The target is a response regulator transcription factor from Segatella copri.

Target sequence: MLADLKDEEKDMAVNLLSRLRPEQQQNILERAAEQLKTSELSKKAWDLVCADLTNSERVICQMVLEGKMLKEICNELNKSESNITSQRSHIRKKLNMDRKDDLRRELEKRFYEARNSLEA

Starting antibody Fv: VH: QVQLVQSGAEVKKPGASVKVSCKASGYTLTSLDITWVRQAPGQGLEWMGWIRTAIDITNYAQRLQGRVTMTTDTSTSTAYMELRSLRSDDTAVYYCARILYSSSKNFHYYLDPWGQGTLVTVSS VL: DIQMTQSPSSLSASVGDRVTITCRASQSISSYLNWYQQKPGKAPKLLISAASSLQSGVPSRFSGSGSGTDFTLTISSLQPDDFATYYCQQYGSSRWTFGQGTKLEIK

Predicted structure:
């Protein structure tokens, strides 16, 4: 939580926490720890799903999950449609996907499966 | 069983903002995936967006881009929808609904349960 | 965005009638479609997921079919509890849409 704040915001948060009674501080810290755990689980799930992917392929997968279409991905990455299509093909091979499977759906499925496995 | 309990009705003036809460109860959730849907009086359902903390992605209806913010607090199992720069045609019942997933070969989504709805009235 | 068009917008029917409601997508959504029932003053209730999967607790007189762009909700023998408004909802894209609704009224 504090790591995501600007320096001025960090100073304010620390000052406010120091004014609280110990049980209030513990309540706030416990809530912050739970939110950080949720973020870490999502990051771990991504690492599992994307284990064999290059950094470029991981960026493409993130954009696919965000619902971005081929032309939008091409524009944001400043790459041709043939380049992105080739990388999507490589991703599909690395994920051992059937030809008819939708990439966004498969990524979502694998992510939720990884997330659920890590929570067990 | 999971229940979604929404905050109470609100009356707002044009130009104001409203923030509706949606608390999941019944068991502890490690992630909170919620969609928001509104319904103007006598009208159909309009999808506003979803927030899926399980994948760290939020998506909004095109018509609402720039005016809506959806957030969650997983420590309290509560989702929030804030709509800014309110207009009279934003008068509606606002629903939250939990997004559930089928784990079959085709990954499917459905909305169950729904909150009770929150009436937001915007009047000059 | 994918537009969903329901037909008819309203209909009147009697208890015991067989009713069909259709939903058409502006582009293929495979089987990524849900059906909901809504009664006045109440939140929508999920009836059918994945075009054809009947939800637990929903009477077997409800059924769904279709894939691609054309989908049908069927009520085989109307009961008094079935008079409501019905909505389809697509999730074939990352931005979801509902059909405009079909109001089913008692004749």
């Amino acid at each position: 939580m504090l790591a995501d704040l600007k320096d001025e915001e960090k100073d304010m948060a620390v000052n406010l926490l120091s004014r609280l009674r110990p049980e209030q501080q513990q309540n706030i810290l416990e809530r912050a720890a739970e939110q950080l755990k949720t973020s870490e689980l999502s990051k771990k799930a991504w690492d599992l799903v994307c284990a064999d992917l290059t950094n470029s392929e991981r960026v493409i997968c993130q954009m696919v999950l965000e619902g971005k279409m081929l032309k939008e991905i091409c524009n944001e990455l400043n790459k041709s449609e043939s380049n992105i299509t080739s990388q999507r093909s490589h991703i599909r091979k690395k994920l051992n996907m059937d030809r008819k499977d939708d990439l966004r759906r498969e990524l979502e499925k694998r992510f939720y499966e990884a997330r659920n496995s890590l929570e067990a | 069983q999971v229940q979604l309990v929404q905050s109470g009705a609100e009356v707002k003036k044009p130009g104001a903002s409203v923030k509706v809460s949606c608390k999941a109860s019944g068991y502890t959730l490690t992630s909170l995936d919620i969609t928001w849907v509104r319904q103007a009086p006598g009208q159909g359902l309009e999808w506003m967006g979803w927030i899926r903390t399980a994948i760290d992605i939020t998506n909004y209806a095109q018509r609402l881009q720039g005016r809506v913010t959806m957030t969650t607090d997983t420590s309290t199992s509560t989702a929030y929808m804030e709509l800014r720069s309110l207009r009279s045609d934003d008068t509606a019942v606002y629903y939250c609904a939990r997004i559930l997933y089928s784990s079959s070969k085709n990954f499917h989504y459905y909305l169950d349960p729904w909150g009770q709805g929150t009436l937001v009235t915007v009047s000059s | 965005d994918i537009q969903m068009t329901q037909s008819p917008s309203s209909l009147s029917a009697s208890v015991g009638d067989r009713v069909t409601i259709t939903c058409r997508a502006s582009q293929s959504i495979s089987s990524y479609l849900n059906w909901y029932q809504q009664k006045p003053g109440k939140a929508p209730k999920l009836l059918i997921s994945a075009a054809s999967s009947l939800q637990s607790g929903v009477p077997s007189r409800f059924s769904g079919s279709g894939s691609g762009t054309d989908f049908t909700l069927t009520i085989s023998s109307l009961q008094p509890d079935d008079f409501a408004t019905y909505y389809c909802q697509q999730y074939g894209s990352s931005r979801w849409t509902f059909g405009q609704g079909t109001k089913l009224e008692i004749k």

Every structure and effect on binding described here is computed, not measured in an experiment.

Round 1 makes heavy-chain I55→S in CDR-H2 (numbering runs sequentially along each chain), and predicted affinity falls sharply. The isoleucine rests against the target's F111 and Y112, whereas with serine the antibody cannot be placed reliably. A small polar side chain probably covers these aromatic rings poorly. The starting design remains the running best.

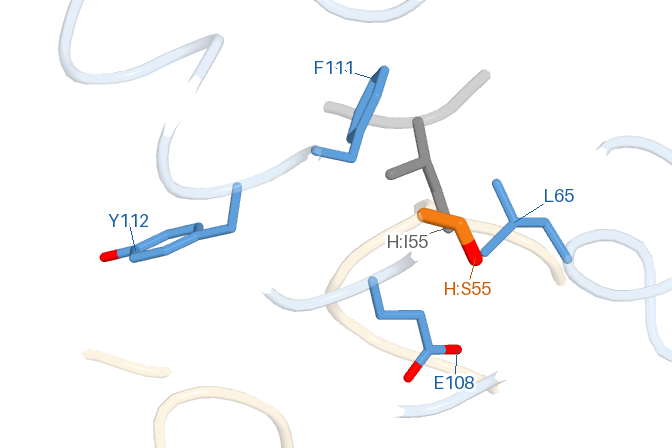
Heavy-chain I55→S, with the old side chain in gray, the new one in orange, and target L65, E108, F111 and Y112 in blue. The close-ups each come from a single predicted structure, whose polar contacts are dashed; the text counts only contacts that most of the models share.

In round 2, heavy-chain K105→R in CDR-H3 leaves predicted affinity about the same. The lysine only grazes the target's K109, and the arginine grazes both that residue and the target's D101. Exchanging one positive side chain for another seems to matter little at such a loose contact, and the mutation is not kept.

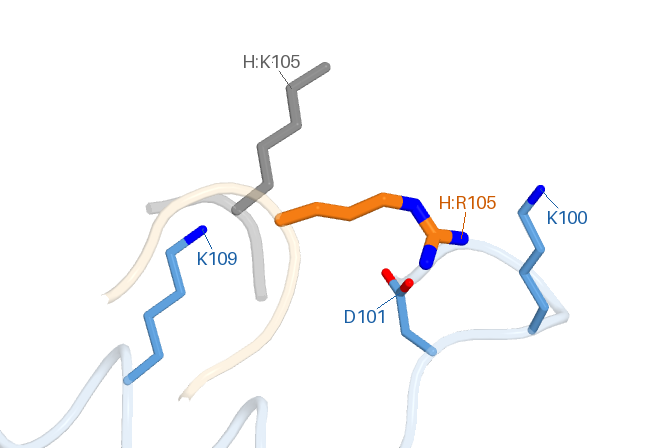
Heavy-chain K105→R, with target K100, D101 and K109.

Round 3 tries heavy-chain S103→R, also in CDR-H3, and the design ranks better. The serine has no consistent contact with the target, while the longer arginine just reaches its N116. Elsewhere, the backbone of heavy-chain T53 gains a hydrogen bond to target R115, and heavy-chain Y109 settles against target Y112. The benefit may owe more to these adjustments than to the arginine's own light contact. This becomes the running best.

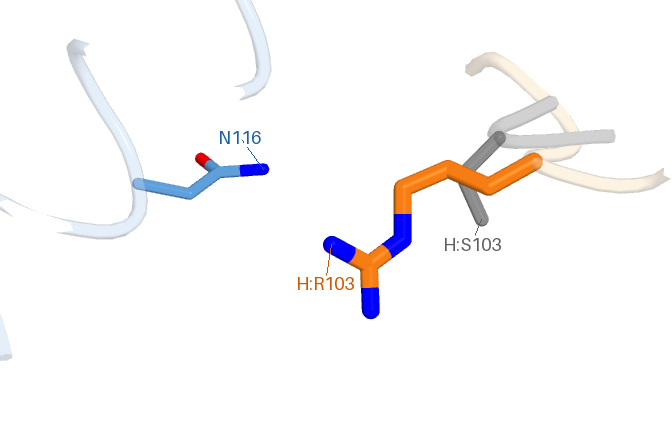
Heavy-chain S103→R, with target N116.

Heavy-chain A54→S, in CDR-H2, is predicted to weaken binding greatly in round 4. The alanine sits against the target's Y112, and its backbone hydrogen-bonds to target R115. Serine merely brushes these two and neighboring F111. The antibody shifts, losing hydrogen bonds to target Y112, N116 and R105. A hydroxyl may be costly to bury beside this aromatic surface, and the mutation is dropped.

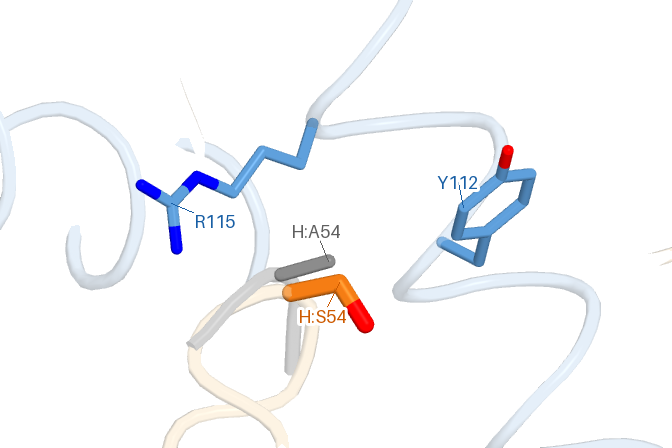
Heavy-chain A54→S, with target Y112 and R115.

With heavy-chain A54→F in round 5, predicted affinity rises. The phenylalanine gives up alanine's backbone hydrogen bond but spreads across the target's E108, F111 and Y112. Heavy-chain D56 and Y109 gain hydrogen bonds to target S42 and R105, respectively. There are apparent costs: hydrogen bonds to target Y112 and N116 disappear, heavy-chain I55 leaves target Y112, and heavy-chain R52 approaches the like-charged target R104. The broader hydrophobic contact plausibly helps outweigh them, and the mutation joins the running best.

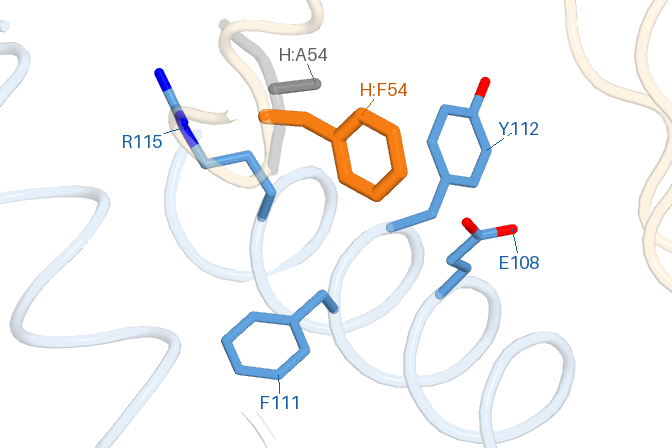
Heavy-chain A54→F, with target E108, F111, Y112 and R115.

Round 6 introduces heavy-chain I55→Y, which ranks far worse. In the running best, the isoleucine leans on the target's F111. Tyrosine also reaches target L65 and E108, hydrogen-bonding to the latter's backbone. Its neighbors pay, however: heavy-chain T53 and D56 lose their hydrogen bonds to target R115 and S42, and heavy-chain F54 comes off target E108. The larger ring may crowd the loop, so its added contacts are a poor guide. Isoleucine stays.

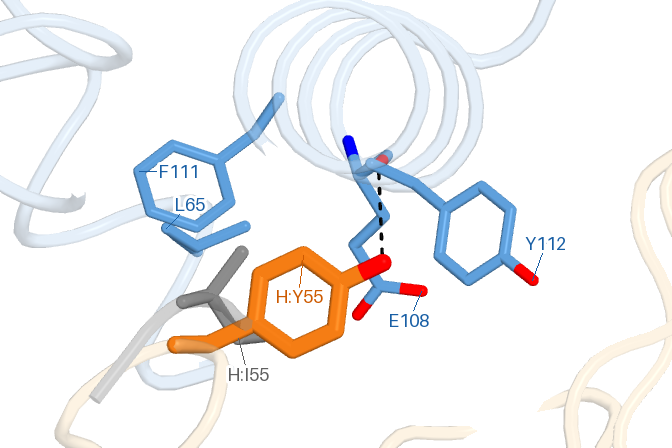
Heavy-chain I55→Y, with target L65, E108, F111 and Y112.

In round 7, heavy-chain Y109→R in CDR-H3 makes predicted affinity fall steeply. The tyrosine lies against the target's R105 and hydrogen-bonds to both it and target E108. Arginine could in principle pair with the glutamate, but it would also bring positive charge close to target R104 and R105. The variant yields no dependable structure, so that repulsion is only a possible explanation. Tyrosine is retained.

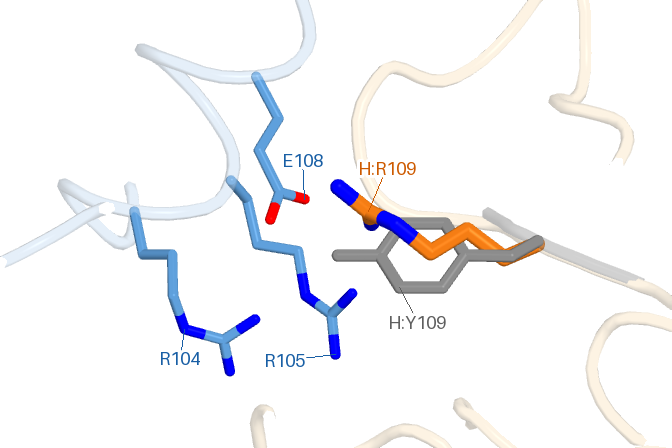
Heavy-chain Y109→R, overlaid on the earlier design's pose, with target R104, R105 and E108.

Heavy-chain R52→A, in CDR-H2, ranks much worse in round 8. Despite sitting near the target's positive R104, the arginine forms a salt bridge with target E108. Alanine has neither the reach nor the charge to do this, and the binding arrangement becomes uncertain. The bridge appears to be worth more than any relief from repulsion, and the running best is unchanged.

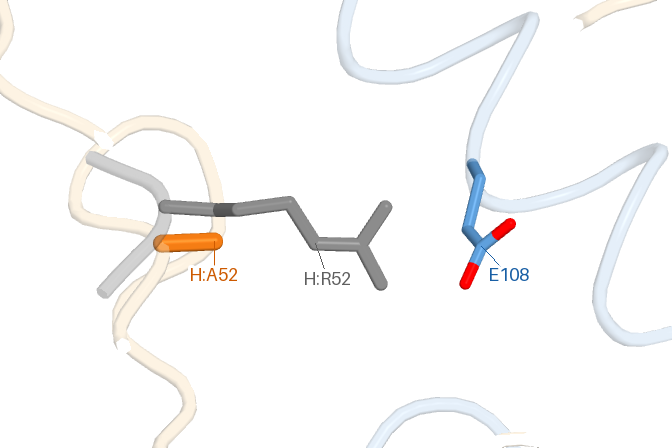
Heavy-chain R52→A, with target E108.

Round 9 brings heavy-chain I57→Y, in the same loop, which is predicted to weaken binding substantially. Isoleucine touches the target's L65 and E66, while tyrosine keeps only E66. The hydrogen bond from heavy-chain D56 to target S42 also goes, although the backbone of heavy-chain T30 gains one to target R115. A compact aliphatic side chain probably fits the leucine better than a long polar ring does. The mutation is set aside.

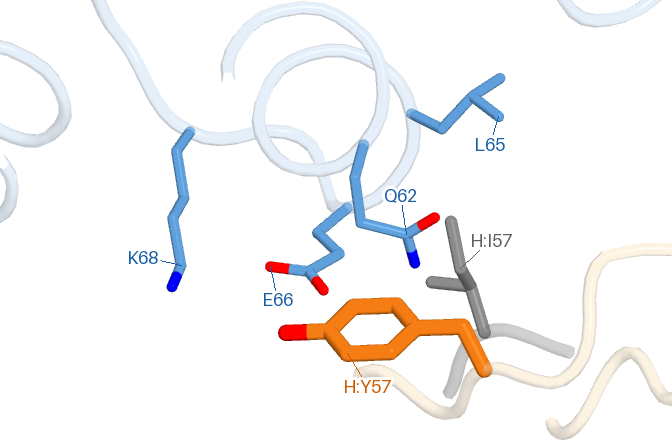
Heavy-chain I57→Y, with target Q62, L65, E66 and K68.

In round 10, the mutation is heavy-chain Y101→F in CDR-H3, and predicted affinity falls a long way. The tyrosine rests on the target's Y112, and phenylalanine retains the ring, yet the variant cannot be positioned with confidence. Losing the hydroxyl may matter, but it makes no hydrogen bond to the target in the running best, so the contacts do not explain this result. Tyrosine stays.

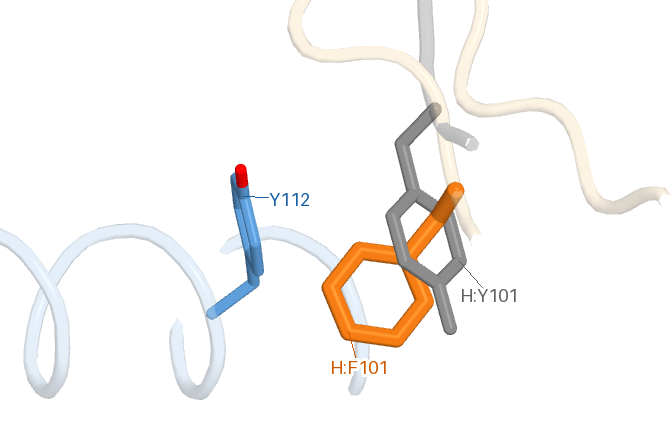
Heavy-chain Y101→F, with target Y112.

Round 11 tests heavy-chain Y101→D, and the design ranks far worse. Aspartate trades the contact with target Y112 for a salt bridge to target R115. The antibody moves, and heavy-chain T53, D56 and Y109 lose hydrogen bonds to target R115, S42 and R105, respectively. The new charge pair may pull the interface out of alignment. It is not carried forward.

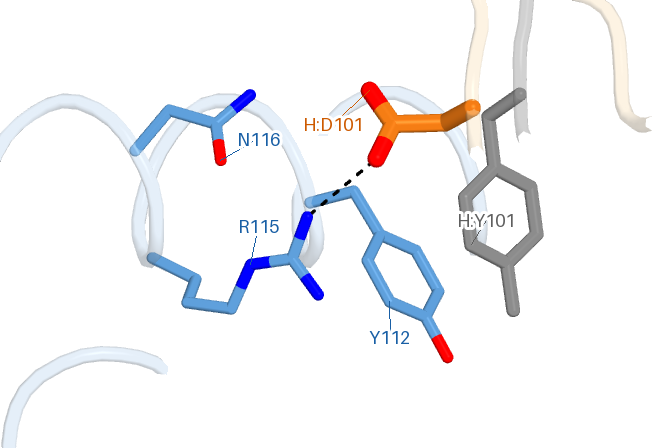
Heavy-chain Y101→D, with target Y112, R115 and N116.

Light-chain Y91→E, in CDR-L3, is predicted to strengthen binding in round 12. The tyrosine holds the target's R105 only through a backbone hydrogen bond. Glutamate keeps that bond and adds a salt bridge, which likely helps by putting the side chain to work on an existing partner.

The heavy chain adjusts too. Its D33 regains a hydrogen bond to target Y112, and its F54 leaves target E108 and F111, gaining contact with target N116 and a backbone hydrogen bond to target S42. This design is the new running best.

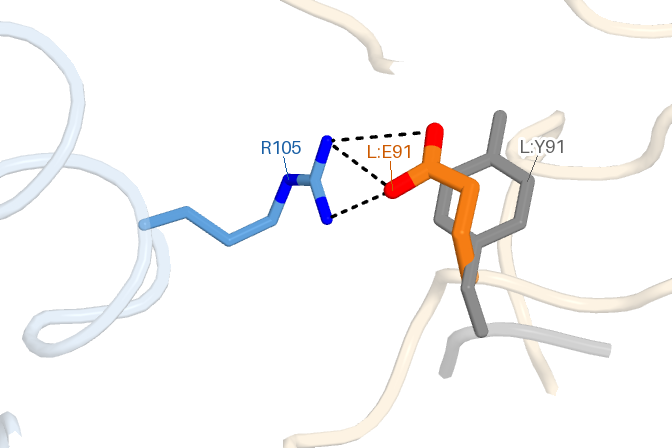
Light-chain Y91→E, with target R105.

Round 13 makes light-chain Y32→E in CDR-L1, and predicted affinity falls. The tyrosine lies along the target's R105 and hydrogen-bonds to it, while glutamate stays in contact and forms a salt bridge. Elsewhere, heavy-chain T74 loses its hydrogen bond to target Q35, and light-chain S94 parts from target R104. With light-chain E91 already pairing with target R105, another acid may offer less than the ring it replaces. The mutation is dropped.

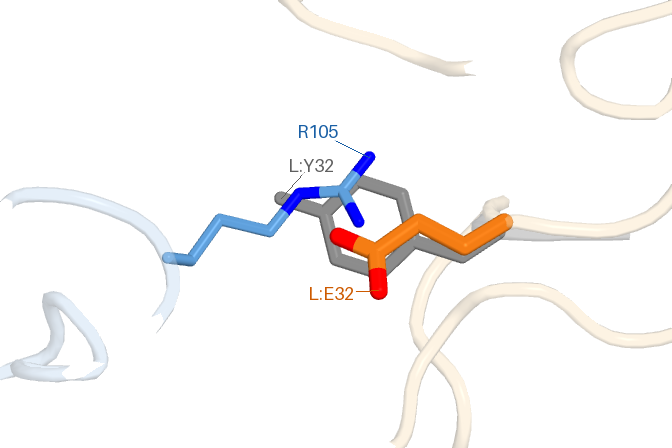
Light-chain Y32→E, with target R105.

In round 14, heavy-chain Y101→N ranks about level with the running best. Here the tyrosine both rests on target Y112 and hydrogen-bonds to target N116. Asparagine only skims Y112, while heavy-chain Y109 gains contact with target R105. The ring therefore looks dispensable, and a neutral polar group may be what suits this position, though phenylalanine and aspartate were tried in an earlier design. The running best keeps its tyrosine.

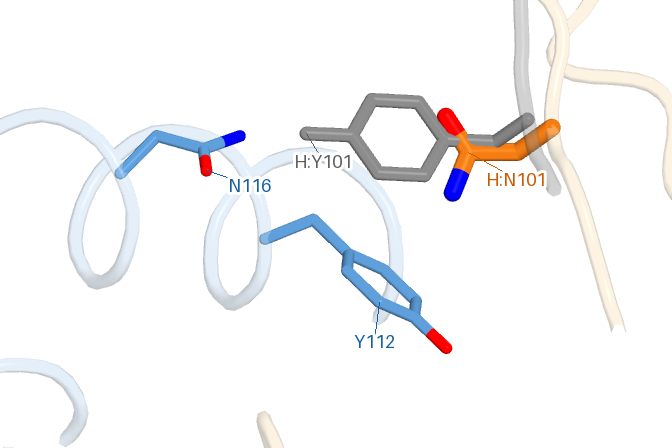
Heavy-chain Y101→N, with target Y112 and N116.

Heavy-chain R52→H is predicted to weaken binding in round 15. The salt bridge to the target's E108 gives way to packing and a hydrogen bond with target Y112. Heavy-chain S31 and D33 pick up contacts with target R115, but heavy-chain F54 loses its hold on target Y112, R115 and N116. Histidine is shorter and mostly neutral, so this result, like that for alanine, suggests a need for a long, positive side chain. Arginine stays.

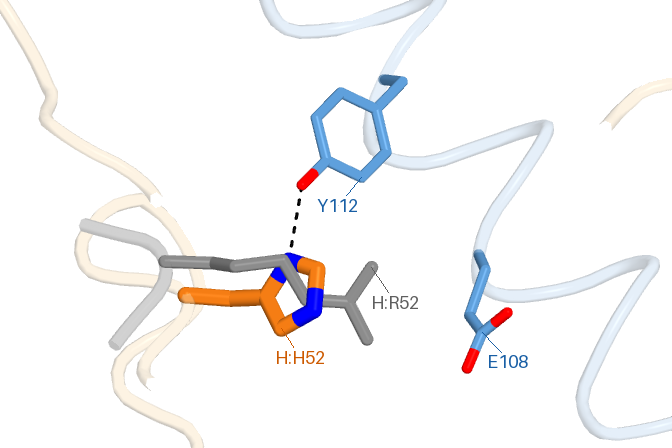
Heavy-chain R52→H, with target E108 and Y112.

The best design overall comes from round 12 and carries heavy-chain A54→F + heavy-chain S103→R + light-chain Y91→E. It ranks far better than the start, and its interface is predicted with moderate confidence.

Final design: VH: QVQLVQSGAEVKKPGASVKVSCKASGYTLTSLDITWVRQAPGQGLEWMGWIRTFIDITNYAQRLQGRVTMTTDTSTSTAYMELRSLRSDDTAVYYCARILYSRSKNFHYYLDPWGQGTLVTVSS VL: DIQMTQSPSSLSASVGDRVTITCRASQSISSYLNWYQQKPGKAPKLLISAASSLQSGVPSRFSGSGSGTDFTLTISSLQPDDFATYYCQQEGSSRWTFGQGTKLEIK

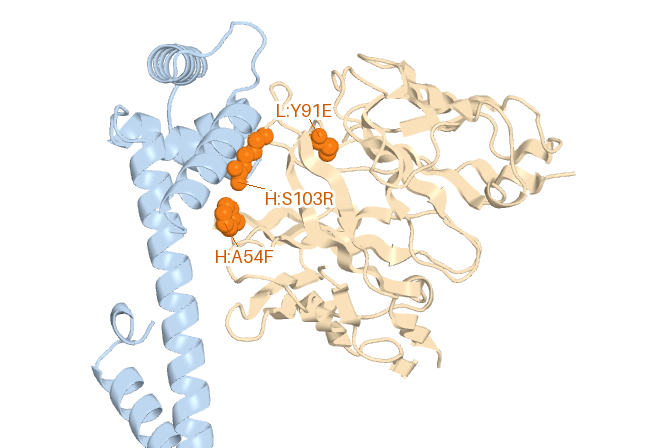
The whole final complex, with the target in pale blue, the antibody in pale orange, and side chains that differ from the start as orange spheres.

The predictions favor a binder that covers the target's helical stretch from R104 to N116, matching its aromatic and charged parts separately. Around target F111 and Y112, they favor hydrophobic side chains: phenylalanine at heavy-chain 54 and isoleucine at heavy-chain 55, with another isoleucine at heavy-chain 57 against target L65. Heavy-chain 101 appears to prefer a neutral residue capable of hydrogen bonding, either tyrosine or asparagine.

For the charged part, the favored pairs are heavy-chain R52 with target E108 and light-chain E91 with target R105, supported by tyrosines at heavy-chain 109 and light-chain 32. Arginine at heavy-chain 103 also helps, perhaps indirectly.

The predictions argue against serine at heavy-chain 54 or 55, tyrosine at heavy-chain 55 or 57, phenylalanine at heavy-chain 101, arginine at heavy-chain 109, and giving up the salt bridge to target E108. They also disfavor acids at heavy-chain 101 and light-chain 32, where a new salt bridge comes at the expense of other contacts.